The target is the YbaK/aminoacyl-tRNA synthetase-associated domain-containing protein.

Target sequence: MEDSLKHWLTDHNIHYVLHTHPAVFTVPEAKIHCGHIPGTHCKNLFLKNKKTEQLYLVTIPHEKRLDLNQFRRMIGAPKIRFAEPEVLAEVLGITPGAVSPIGLVNDTSNRVFFIIDEIVWNAEEVCCHPNINTETLQIPKADFHKLIKSTRTTLEIKNLPYLEPANHEN

Starting minibinder sequence: GGAQRARDYERLWYLLAMALLNGDQDIAFEIIDDAMRANPRLRRLLAGRYRRWRRLPPGERRRKLQELIRELQDMERAAAAQ

This is the structural model for those sequences.
């Protein structure tokens, strides 16, 4: 991870175990290279309301598939789409493949609403990329909560809507 | 120019990759539809495929979308070299 992020974590007394691995871009690759790391592994969706420009980071368990249509209805925003890669770079300072809640450290203007599934929020440990997809931080619940609260992001903890598992379809 | 076309291809393949990462093909087709409305070059490239692929079984649709992502990545690299 970059030195500025490492200093930020230290300054806020965030405890973690650092794991280094080959670059991961997909859930199957993450399972191969990161599956031995204890804790709840996550999938992170960076979304934008195309009408209002409001940004959302949505964090769910890695094995789940967010039902985006039901999500739109839940929050009353039918124009939500995946945010473009330029917006990801501008707001979170990260590239595709490294999206995680830790990227909220870079959202100094608090443009992003953070929405997290209660399963991940209540997990004993959470696994997050520290803005690079060759590293994973294993973070205890209390430290993860402190991390998110220290970013001053707007936080919503929800029971999120999911699609059926892909294994039950052709 | 070349740089703008490369950005247009990158945006599309990135967004499609995110939809497939979430395993949501309906959103992938929504992304294609939005891209075609915004960009005549992409409309010419994709309109026939969009119509044919919607009628395919989910497994075949996923393969076609993955092939499209690779094609767009190749087109991005070619356009960036211009």
């Amino acid at each position: 991870m970059e030195d500025s992020l490492k200093h930020w974590l230290t300054d806020h007394n965030i405890h973690y175990v650092l794991h280094t691995h080959p670059a991961v871009f997909t859930v199957p690759e993450a399972k191969i290279h990161c599956g031995h790391i204890p804790g709840t592994h996550c999938k992170n969706l960076f979304l934008k309301n195309k009408k209002t420009e409001q940004l959302y980071l949505v964090t769910i368990p890695h094995e789940k598939r967010l039902d985006l249509n039901q999500f739109r209805r839940m929050i009353g925003a039918p124009k939500i789409r995946f945010a473009e890669p330029e917006v990801l770079a501008e707001v979170l300072g990260i590239t595709p493949g490294a999206v995680s809640p830790i990227g909220l450290v870079n959202d100094t203007s608090n443009r992003v609403f953070f929405i997290i599934d209660e399963i991940v929020w209540n997990a004993e440990e959470v696994c997050c990329h520290p803005n690079i997809n060759t590293e994973t931080l294993q973070i205890p619940k209390a430290d993860f909560h402190k991390l998110i609260k220290s970013t001053r992001t707007t936080l919503e903890i929800k029971n999120l809507p999911y699609l059926e598992p892909a294994n039950h379809e052709n | 120019g070349g740089a703008q076309r490369a950005r247009d291809y990158e945006r599309l393949w990135y967004l499609l990759a995110m939809a497939l990462l979430n395993g949501d093909q309906d959103i992938a087709f929504e992304i294609i539809d939005d891209a075609m409305r915004a960009n005549p070059r992409l409309r010419r490239l994709l309109a026939g495929r969009y119509r044919r692929w919607r009628r395919l079984p989910p497994g075949e649709r996923r393969r076609k979308l993955q092939e499209l992502i690779r094609e767009l990545q190749d087109m991005e690299r070619a356009a960036a070299a211009q």

All structures and binding outcomes here are computational predictions, and none is an experimental measurement.

## Candidate 1: position 19

Mutating A to K at binder position 19 makes the modelled interaction much weaker than in the starting design, which remains the baseline. This helix 1 alanine only grazes target F82, and with lysine the binder cannot be placed reliably. A long, charged side chain probably fits poorly beside the aromatic ring.

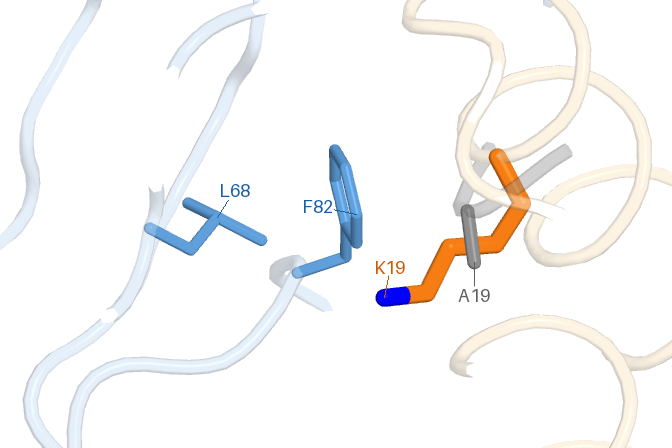
A to K at position 19, with the old side chain in gray, the new one in orange, and target L68 and F82 in blue. Throughout, dashed lines are the polar contacts of just the one model drawn; a bond that most other predictions lack is treated as absent in the text.

## Candidate 2: positions 19 and 21

Combining A to R at position 19 with L to M at position 21 greatly weakens the modelled interaction. Baseline L21 hydrogen-bonds through its backbone to target K43, but the candidate has no dependable binding geometry to compare. Neither mutation is isolated, although the result is consistent with position 19 disfavoring large cations.

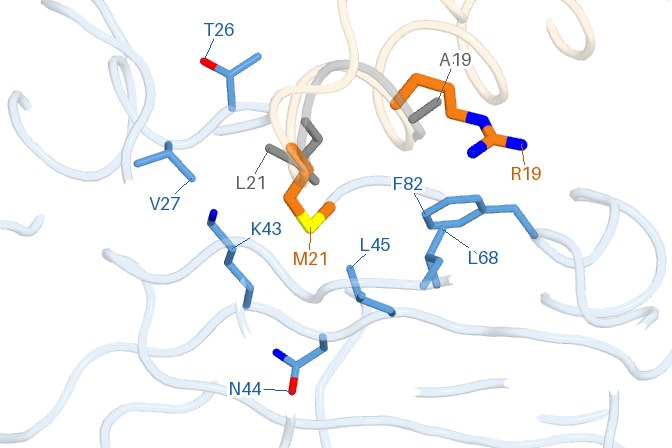
A to R at position 19 and L to M at position 21, with target residues including K43, L68 and F82.

## Candidate 3: positions 21 and 22

With L to Y at position 21 and N to W at position 22, the modelled interaction gets weaker. The tyrosine lies against target F25, T26 and V27, and the tryptophan against target K43, N44, L45 and F82. This packing apparently fails to compensate for losing the hydrogen bonds to target K43 and L66, along with binder D24's contact with target L163.

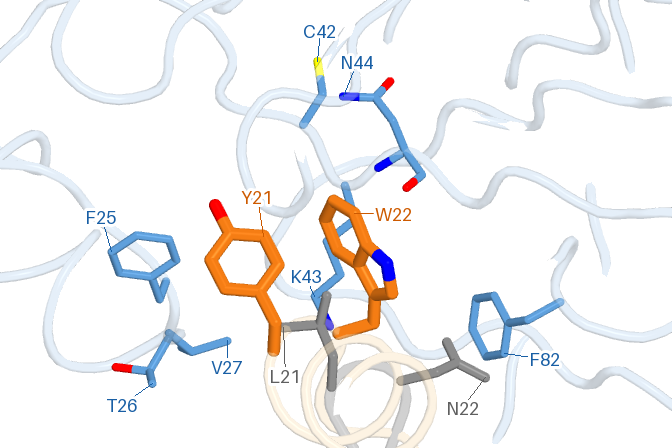
L to Y at position 21 and N to W at position 22, with target residues including F25, V27, K43 and F82.

## Candidate 4: position 24

D to P at position 24 weakens the modelled interaction. The loop aspartate rests on target L163, whereas proline just brushes target R65. Binder E30 also loses its salt bridges to target R72 and R81, suggesting that proline's constrained backbone shifts the adjoining helix 2.

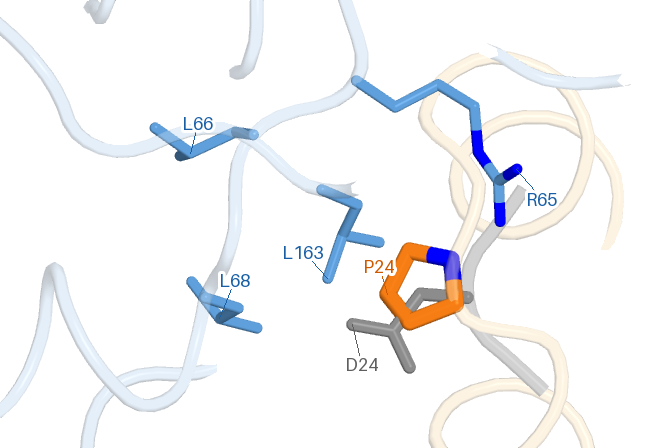
D to P at position 24, with target R65, L66, L68 and L163.

## Candidate 5: position 11

Mutating R to I at position 11 strengthens the modelled interaction, and this candidate becomes the baseline. Arginine contacts target E84 and forms a salt bridge with target E86, while isoleucine sits against target P85 and E86. A compact hydrophobic group on the proline ring may be worth more here than a flexible ion pair.

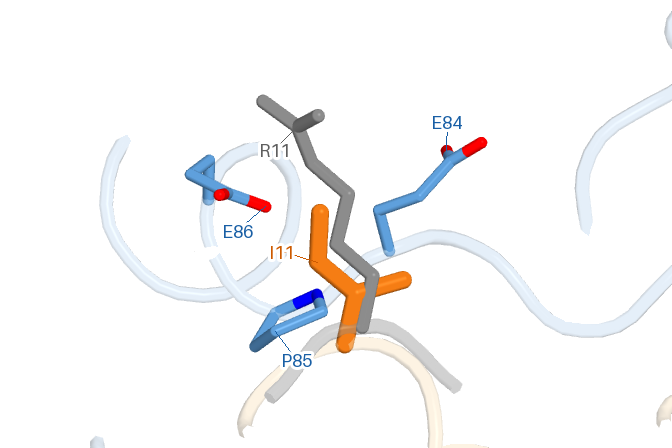
R to I at position 11, with target E84, P85 and E86.

## Candidate 6: position 70

R to K at position 70 leaves the modelled interaction essentially unchanged, and the baseline keeps arginine. Neither side chain at this helix 4 site makes lasting contact with the target, which probably explains why exchanging one cation for another matters little.

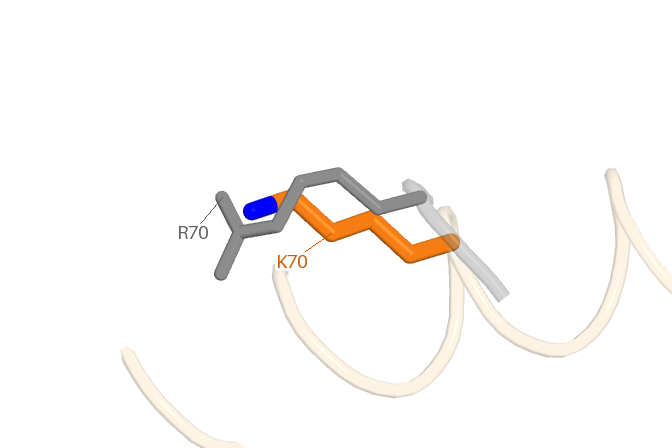
R to K at position 70, with no target residue near enough to draw.

## Candidate 7: positions 30 and 59

Pairing E to D at position 30 with G to M at position 59 gives a much weaker modelled interaction. Aspartate keeps the charge but appears too short to hold glutamate's salt bridges with target R72 and R81. Binder D34 also loses its bridge to target R81, and binder R62 its hydrogen bond to the target N170 backbone. The helix 4 methionine adds packing against target H168 and E169, but its own effect cannot be separated.

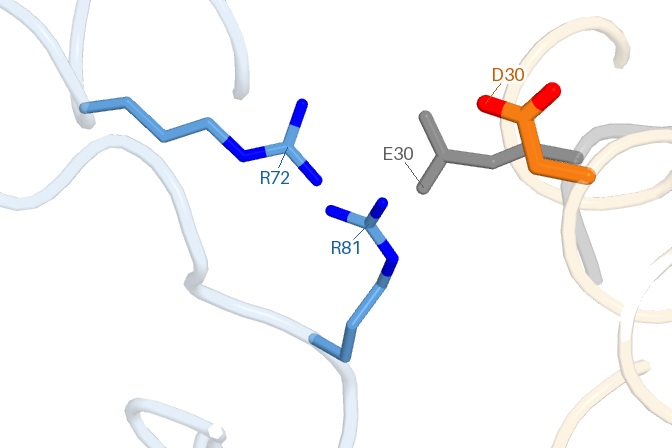
E to D at position 30, with target R72 and R81.

## Candidate 8: position 22

After N to D at position 22, the modelled interaction is far weaker. Asparagine nestles among target L45, R65 and L66 and hydrogen-bonds to the L66 backbone, whereas aspartate leaves the binder's placement uncertain. The shapes are similar, so the likely cause is the missing amide hydrogen-bond donor or the added charge.

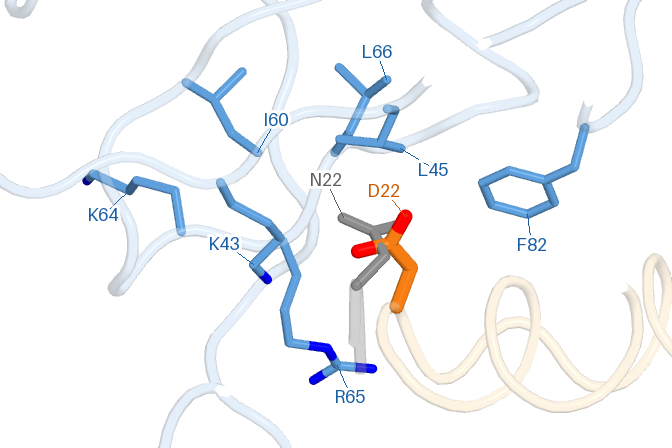
N to D at position 22, with target residues including L45, R65 and L66.

## Candidate 9: position 7

R to D at position 7 yields a weaker modelled interaction. The helix 1 arginine forms a salt bridge with target E86, while aspartate finds no stable partner. Reversing the charge plausibly turns attraction to this acidic patch into repulsion.

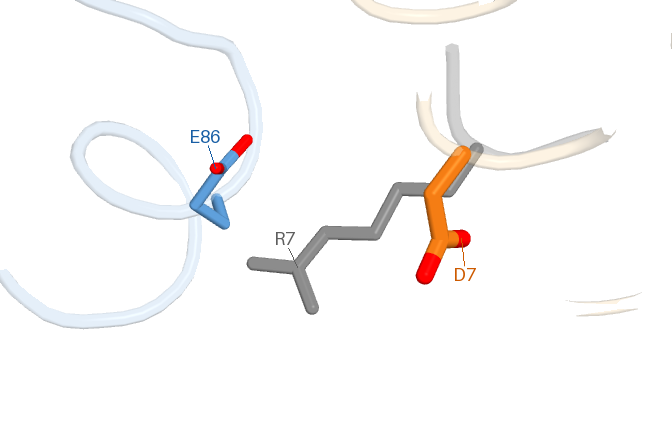
R to D at position 7, with target E86.

## Candidate 10: position 11

With I to M at position 11, the modelled interaction weakens, so isoleucine stays. Methionine still touches target P85 but contacts target E84 in place of E86. Since arginine also trails isoleucine, the site may prefer a short, branched side chain to a long, flexible one.

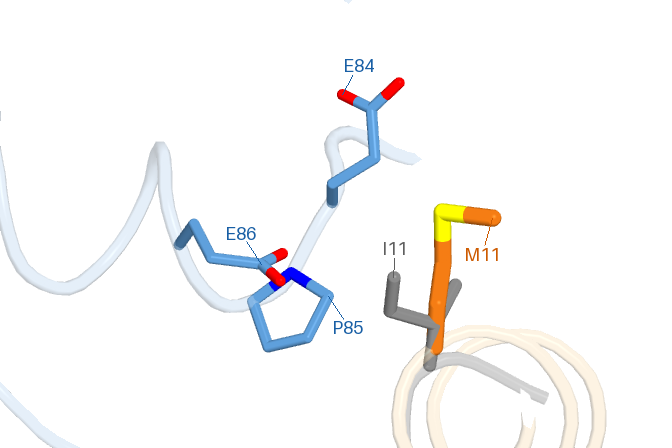
I to M at position 11, with target E84, P85 and E86.

## Candidate 11: position 23

G to D at position 23 makes the modelled interaction stronger and is carried into the baseline. Aspartate retains the loop's backbone hydrogen bond to target R65, adds packing against that arginine and hydrogen-bonds to target H168. These gains, from an acidic group in a basic neighborhood, seem to outweigh the loss of binder R62's contacts with target N170.

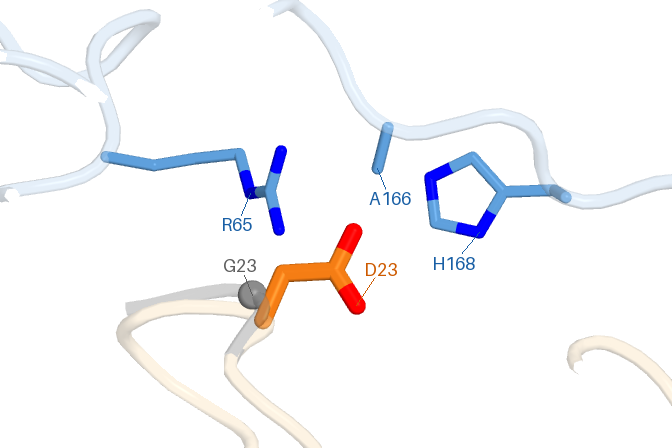
G to D at position 23, with target R65, A166 and H168.

## Candidate 12: positions 31 and 62

Together, I to L at position 31 and R to K at position 62 weaken the modelled interaction sharply. In the baseline, I31 lightly touches target F82 and R62 leans on target H168. Neither replacement keeps a persistent contact, and binder D23 loses its hydrogen bond to target H168. The arginine may help position that histidine, although either mutation could be responsible.

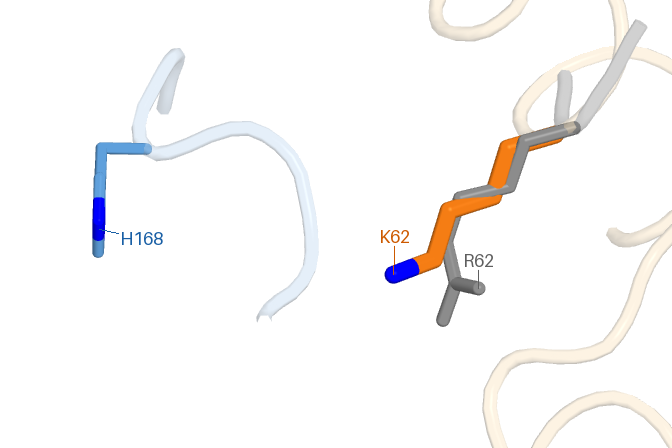
R to K at position 62, with target H168.

## Candidate 13: positions 15 and 30

L to Q at position 15 plus E to R at position 30 produces a weaker modelled interaction. Glutamine trades leucine's packing on target F82 for a hydrogen bond to its backbone. The new arginine is presumably repelled by target R72 and R81, and the salt bridges from binder positions 30 and 34 disappear. Binder I31 replaces I27 against target F82, and binder W13 reaches target P96, but these contacts seem insufficient. Each mutation's share is unresolved.

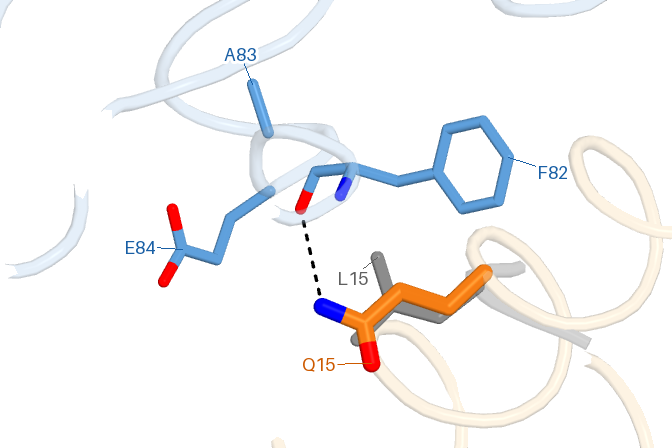
L to Q at position 15, with target F82, A83 and E84.

## Candidate 14: positions 18 and 66

With M to Q at position 18 and Q to D at position 66, the modelled interaction gets stronger, and both mutations join the baseline. Binder Q18 lies against target F82 as methionine does, and binder position 66, on helix 4, has no sustained target contact in either form. The contacts do not explain the gain or show which mutation supplies it.

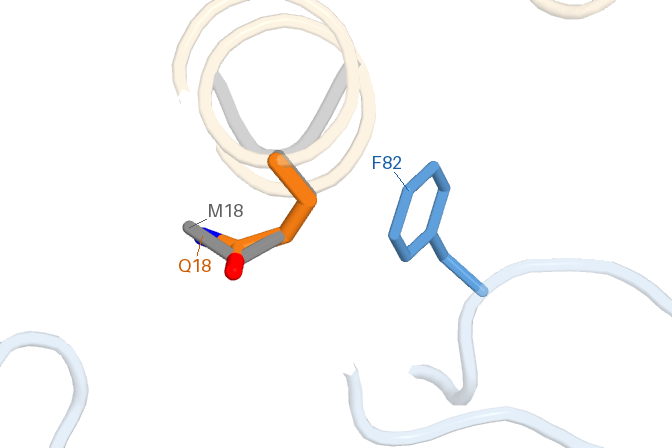
M to Q at position 18, with target F82.

## Candidate 15: position 34

D to T at position 34 leaves the modelled interaction much weaker. Aspartate forms a salt bridge with target R81, whereas neutral threonine holds no contact. Binder E10 gains packing on target P85, and binder D23 on target A166, but the ion pair appears to matter more.

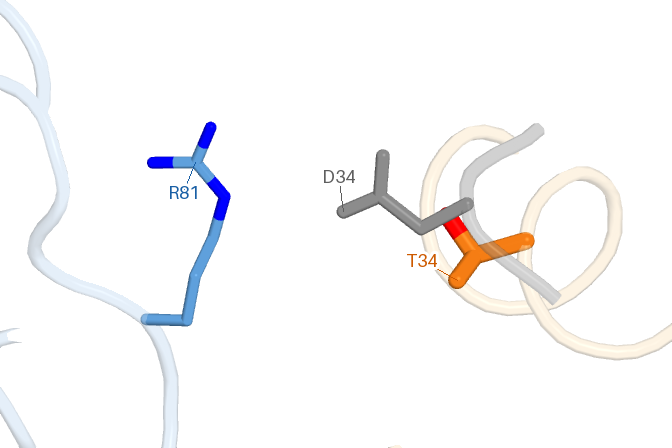
D to T at position 34, with target R81.

## Candidate 16: positions 7 and 14

When R to A at position 7 accompanies Y to V at position 14, the modelled interaction weakens. In this baseline, R7 only skims target E86, and alanine loses that contact. Valine still meets target P85 and P96 but probably covers their rings less well than tyrosine's aromatic face. Either mutation may contribute.

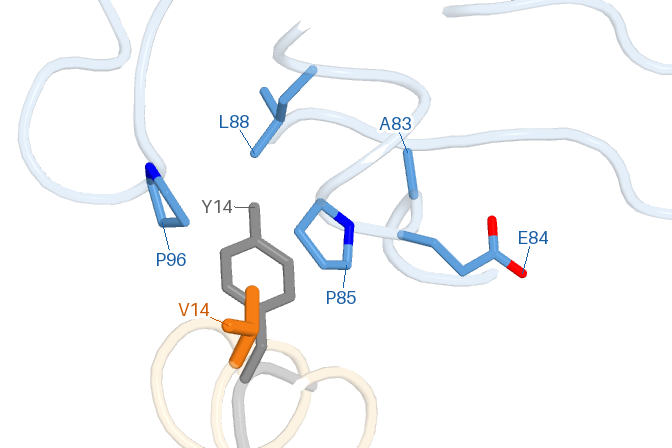
Y to V at position 14, with target residues including P85, L88 and P96.

## Final design and target preferences

Candidate 14 is the best design overall, with a much stronger modelled interaction than the start. It carries R to I at position 11, M to Q at position 18, G to D at position 23 and Q to D at position 66.

Final sequence: GGAQRARDYEILWYLLAQALLNDDQDIAFEIIDDAMRANPRLRRLLAGRYRRWRRLPPGERRRKLDELIRELQDMERAAAAQ

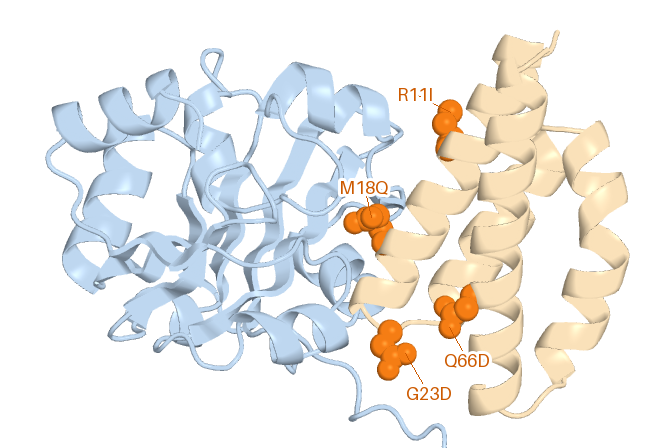
The final complex, with the target in pale blue, the binder in pale orange and side chains that differ from the start as orange spheres.

The predictions favor a binder that surrounds target F82 with hydrophobic L15 and I27 alongside Q18, and lays aromatic Y14 against target P85 and P96. They also favor a polar turn: an amide at binder position 22 for the target L66 backbone, aspartate at 23 for target R65 and H168, and D24 against target L163. Binder positions 21 and 23 add backbone hydrogen bonds to target K43 and R65. On helix 2, acidic side chains are preferred, with glutamate at 30 reaching target R72 and R81 and aspartate at 34 pairing with R81. Isoleucine is the best residue tried at position 11, although it is not among the final design's main contacts.

The predictions disfavor long cations at binder position 19, aspartate at 7 or 22, proline at 24 and threonine in place of the acid at 34. Paired mutations suggest, less certainly, avoiding large aromatics at 21 and 22, a shorter or positive side chain at 30, and even conservative changes at 31 and 62.